Engineer: Our binder covers a surface of olivetolic acid cyclase, from Cannabis sativa, where an exposed strand runs beside a helix.

The target sequence is: MAVKHLIVLKFKDEITEAQKEEFFKTYVNLVNIIPAMKDVYWGKDVTQKNKEEGYTHIVEVTFESVETIQDYIIHPAHVGFGDVYRSFWEKLLIFDYTPRK

The starting design, a 93-residue minibinder, is: MTITFLFRFKDEDTGENVVIKIIIEFDEDEDEAPSLLLEILEGVDISGRNLMLTNIIMLSVMLEYKDPEELAEKVAEKLKEFFPGAEVEYEIN

How do they fit together?

Analyst: All structures and binding effects here are computed, and none is measured in a laboratory. The binder's third strand pairs with the target's strand, with backbone hydrogen bonds from L36, L38 and I40 to target D96, I94 and L92. Its first helix lies against target V66, E67, I69, Q70, I73 and I74.

Engineer: What happens with the binder mutations L to I at position 38 and D to E at position 45?

Analyst: They are predicted to be harmless but bring no gain, so the start remains the running best. Position 38 keeps its backbone bond to target I94. In the binder's loop, E45 preserves the salt bridge to target K12 and also reaches S87, as suits a longer side chain of the same charge.

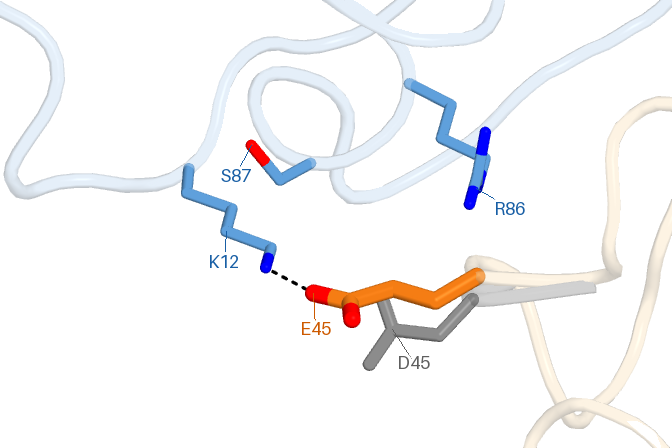
D to E at position 45, with the old side chain gray, the new one orange, and target K12, R86 and S87 blue. Only one of the repeated predictions is pictured each time, with dashes for its possible hydrogen bonds; the text follows the consensus of the predictions, so the two can differ.

Engineer: And I to W at position 46 with I to Q at position 56?

Analyst: Predicted affinity falls sharply. I46 only grazes target R86, while I56 rests against target Q70, I73 and I74. The mutated binder cannot be placed reliably, so neither mutation can be singled out.

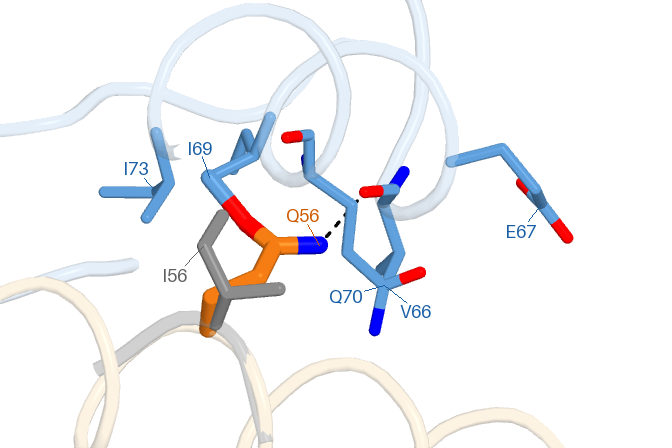
I to Q at position 56, with the old binder overlaid on the new pose, near target V66, E67, I69, Q70 and I73.

Engineer: What about L to N at position 36?

Analyst: It is expected to hurt badly. L36 pairs with the backbone of target D96, and with asparagine there is no dependable binding arrangement. Asparagine is polar and less suited to strands, so it may unsettle the pairing edge.

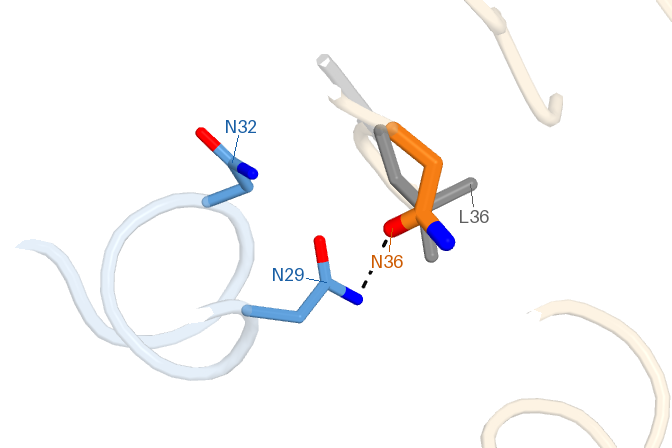
L to N at position 36, with the old binder overlaid on the new pose, and target N29 and N32.

Engineer: How does S to L at position 35 fare?

Analyst: That design is far inferior by the score. Serine fits against target F95 and Y97, whereas leucine keeps only F95, and binder L59 loses target I69. This part of the strand may have little room for bulk.

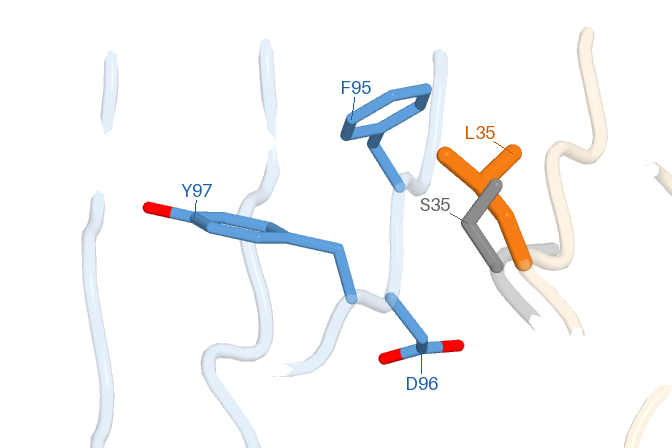
S to L at position 35, beside target F95, D96 and Y97.

Engineer: What does V to N at position 44 do?

Analyst: Predicted affinity is about unchanged, and the mutation is not kept. This loop residue trades a backbone hydrogen bond with target W89 for a bond to the backbone of target E90, which it still touches. The exchange appears even.

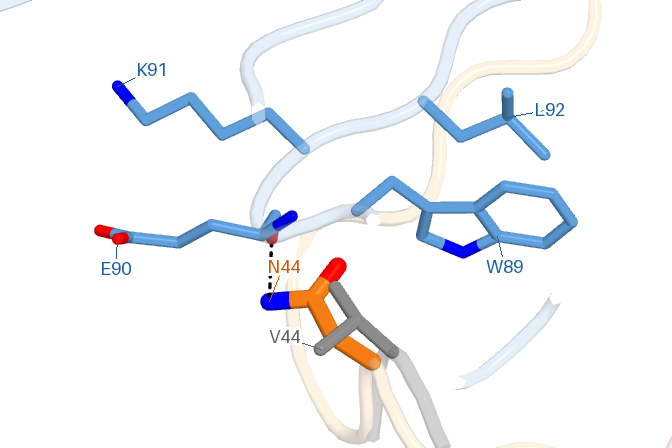
V to N at position 44, with target W89, E90, K91 and L92.

Engineer: Suppose we pair L to V at position 38 with I to S at position 56?

Analyst: The pair is predicted to be harmful. V38 maintains the strand pairing. S56 makes a backbone hydrogen bond to target Q70 but gives up isoleucine's packing on the target helix, and binder S60 loses its bond to Q70. Those losses could explain the result, though valine may contribute.

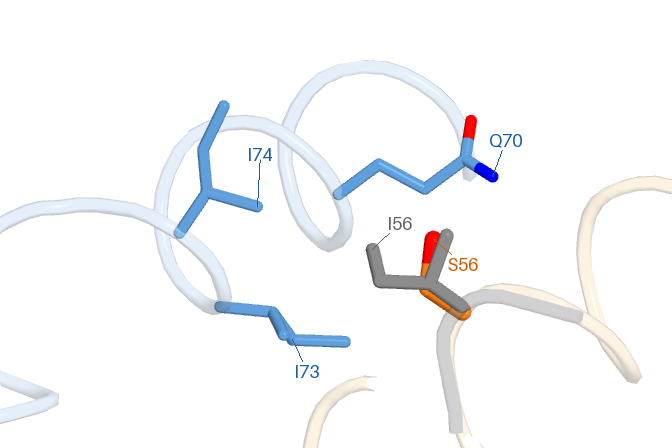
I to S at position 56, facing target Q70, I73 and I74.

Engineer: And L to Y at position 36 with L to M at position 59?

Analyst: Together they are expected to hurt greatly. The original leucines serve both parts of the interface, L36 bonding to target D96 and L59 nestling against target V66, I69 and Q70. The new complex is too uncertain for its contacts to show which mutation matters.

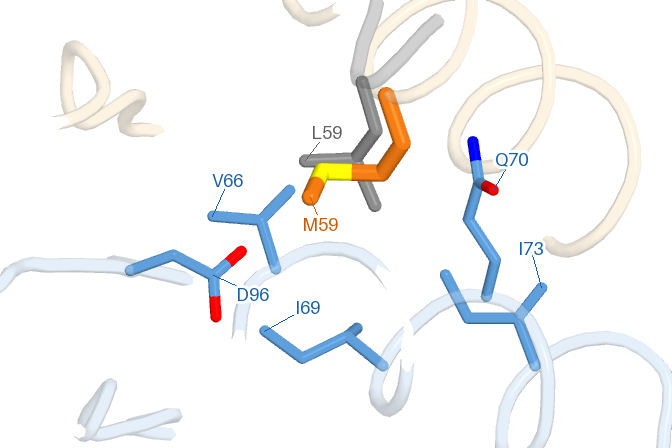
L to M at position 59, with target V66, I69, Q70, I73 and D96.

Engineer: What about L to T at position 38 with V to K at position 44?

Analyst: Predicted affinity falls. Both positions keep their backbone bonds, but K44 now touches target K12, and binder N55 loses target I73. Neighboring positive charges could be unfavorable, as could a more polar residue at 38, and this design does not separate the two.

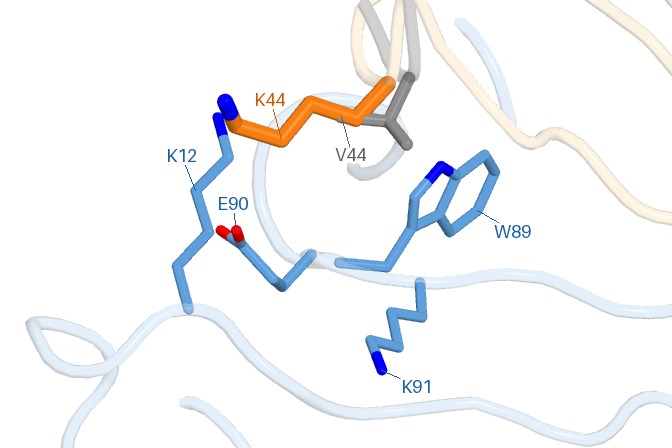
V to K at position 44, near target K12, W89, E90 and K91.

Engineer: How about M to A at position 52?

Analyst: It is predicted to be helpful, and this design becomes the running best. Methionine lies against target I73 and I74, while alanine only brushes I73 and V79. Elsewhere, binder G48 gains a backbone hydrogen bond to target D83, and binder D45 meets target R86. Removing bulk may let the helix and preceding loop settle more favorably.

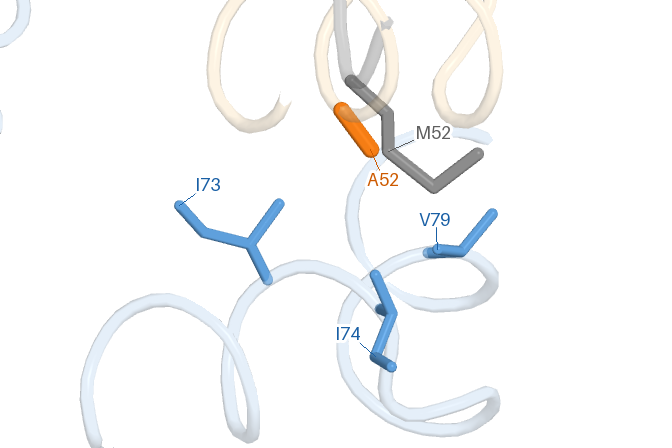
M to A at position 52, beside target I73, I74 and V79.

Engineer: With A52 in place, what follows from L to I at position 38 and I to N at position 56?

Analyst: Predicted affinity rises, and both mutations join the running best. I38 retains the bond to target I94. N56 hydrogen bonds to target Q70 while still touching I74, and binder A52 now rests on target I73. Matching one amide with another is a plausible benefit, but neither mutation is tested alone.

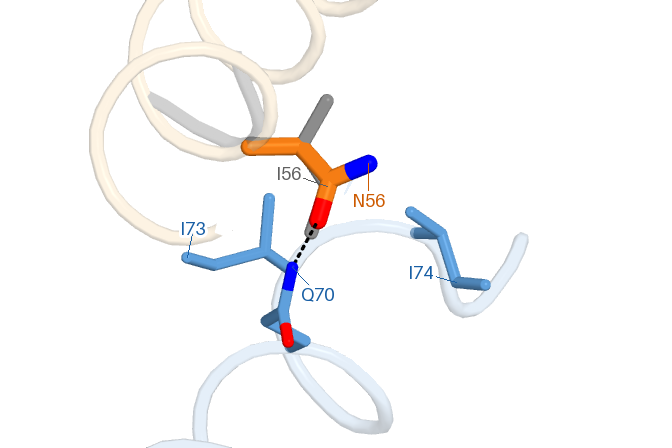
I to N at position 56, facing target Q70, I73 and I74.

Engineer: What about L to Y at position 51 with N to F at position 56?

Analyst: By the score, this is far inferior to the running best. L51 touches target I94, and tyrosine adds L92. F56 still contacts target Q70 and I74 but can hydrogen bond only through its backbone. Binder E32, S35 and V44 lose packing against target R100, Y97 and E90, suggesting that the two rings shift the fit.

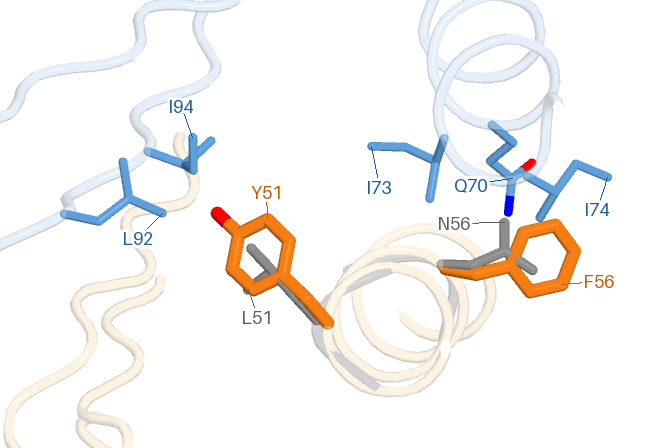
L to Y at position 51 and N to F at position 56, with target Q70, I73, I74, L92 and I94.

Engineer: And L to V at position 51?

Analyst: This mutation is expected to hurt. The shorter valine hardly reaches target I94, where leucine sits snugly. Binder G48 also loses target D83, and A52 loses target I73, so leucine's reach may help seat this end of the helix.

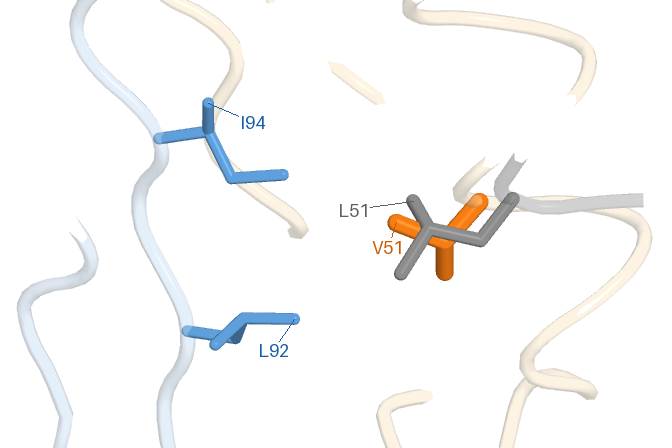
L to V at position 51, near target L92 and I94.

Engineer: What does N to F at position 56 do alone?

Analyst: Predicted affinity falls, though less than with both rings. Phenylalanine lies against target Q70 and I74, with a backbone bond to Q70, while binder L63 loses target E67. The added packing apparently cannot replace asparagine's compact, polar side chain.

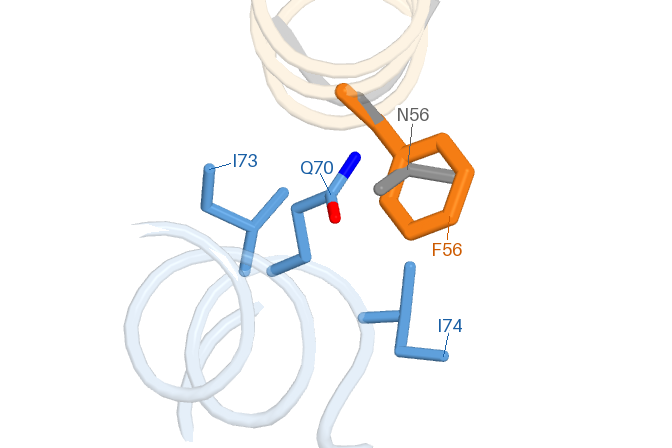
N to F at position 56, facing target Q70, I73 and I74.

Engineer: And L to Y at position 51 alone?

Analyst: It too is predicted to be harmful. Tyrosine extends beyond target I94 to H78 and L92, but binder I40 loses its packing on L92, and contacts with target Y97 and R100 slip. The ring may crowd its neighbors. Each aromatic mutation thus carries its own cost.

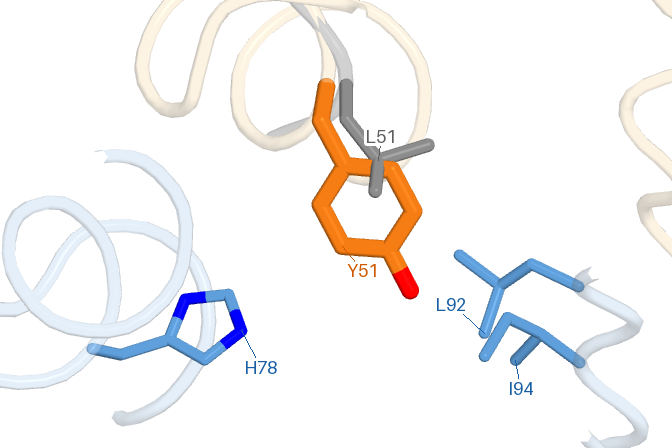
L to Y at position 51, with target H78, L92 and I94.

Engineer: What comes of F to H at position 7 and A to E at position 33?

Analyst: The design is slightly inferior by the score. Position 7, in the binder's first strand, has no lasting target contact either way, and loop position 33 only skims target T98. Binder V44 and L51 lose packing on target E90 and I94, but contacts at the mutated sites do not explain why.

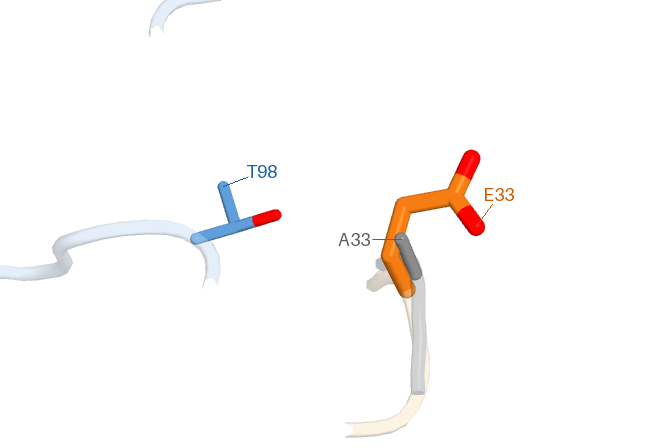
A to E at position 33, near target T98.

Engineer: How does D to W at position 45 fare?

Analyst: Predicted affinity falls steeply. In the running best, D45 forms a salt bridge with target R86. Tryptophan touches target K12 and S87 and makes a backbone bond to R86, but has no charge. Since glutamate is tolerated in an earlier design, losing the acid probably matters, although bulk may too.

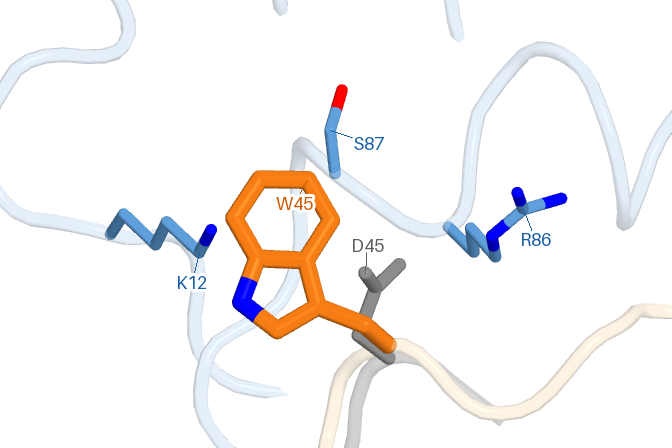
D to W at position 45, with target K12, R86 and S87.

Engineer: And N to H at position 55?

Analyst: It is expected to help slightly, making this the running best. Histidine keeps asparagine's contact with target I73 and adds a hydrogen bond to target D96. Its polar ring may be well sized to span the target's helix and strand.

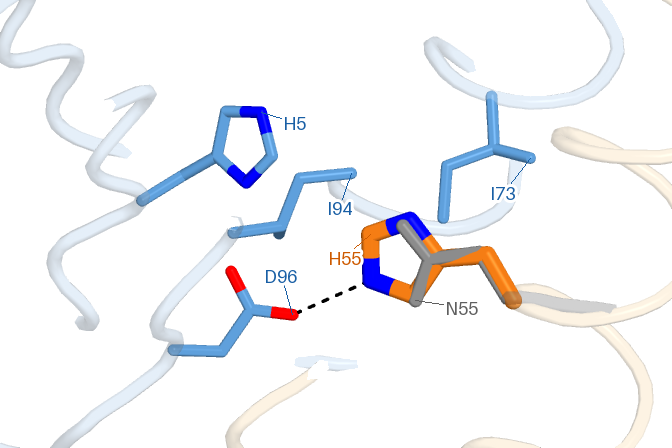
N to H at position 55, among target H5, I73, I94 and D96.

Engineer: Which design is best overall?

Analyst: The one combining L to I at position 38, M to A at position 52, N to H at position 55 and I to N at position 56. It is far superior to the start by the score, and its interface is predicted with confidence.

Its sequence is: MTITFLFRFKDEDTGENVVIKIIIEFDEDEDEAPSLLIEILEGVDISGRNLALTHNIMLSVMLEYKDPEELAEKVAEKLKEFFPGAEVEYEIN

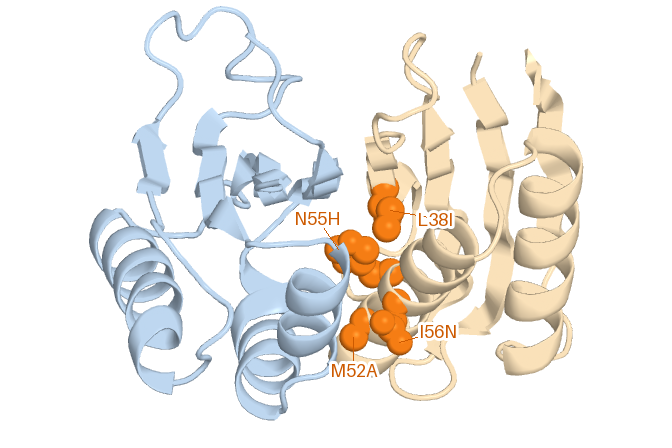
The whole final complex, with the target pale blue, the binder pale orange, and side chains that differ from the start as orange spheres.

Engineer: So what does this target want from a binder?

Analyst: The predictions favor a strand whose positions 36, 38 and 40 pair with target D96, I94 and L92 and carry leucine or isoleucine, with a small serine at 35. In the following loop, they favor an acid at 45 near target K12 and R86, while 44 accepts valine or asparagine.

Along the binder's helix, they favor leucine at 51 against target I94, a small alanine at 52 and, modestly, histidine at 55 reaching target D96. Asparagine at 56, introduced with I38, bonds to target Q70, and leucines at 59 and 63 cover the patch around target V66.

They disfavor aromatic rings at binder positions 45, 51 and 56, leucine at 35, asparagine at 36 and a shortened side chain at 51. On this surface, a larger residue often gains a local contact while the binder loses others farther away.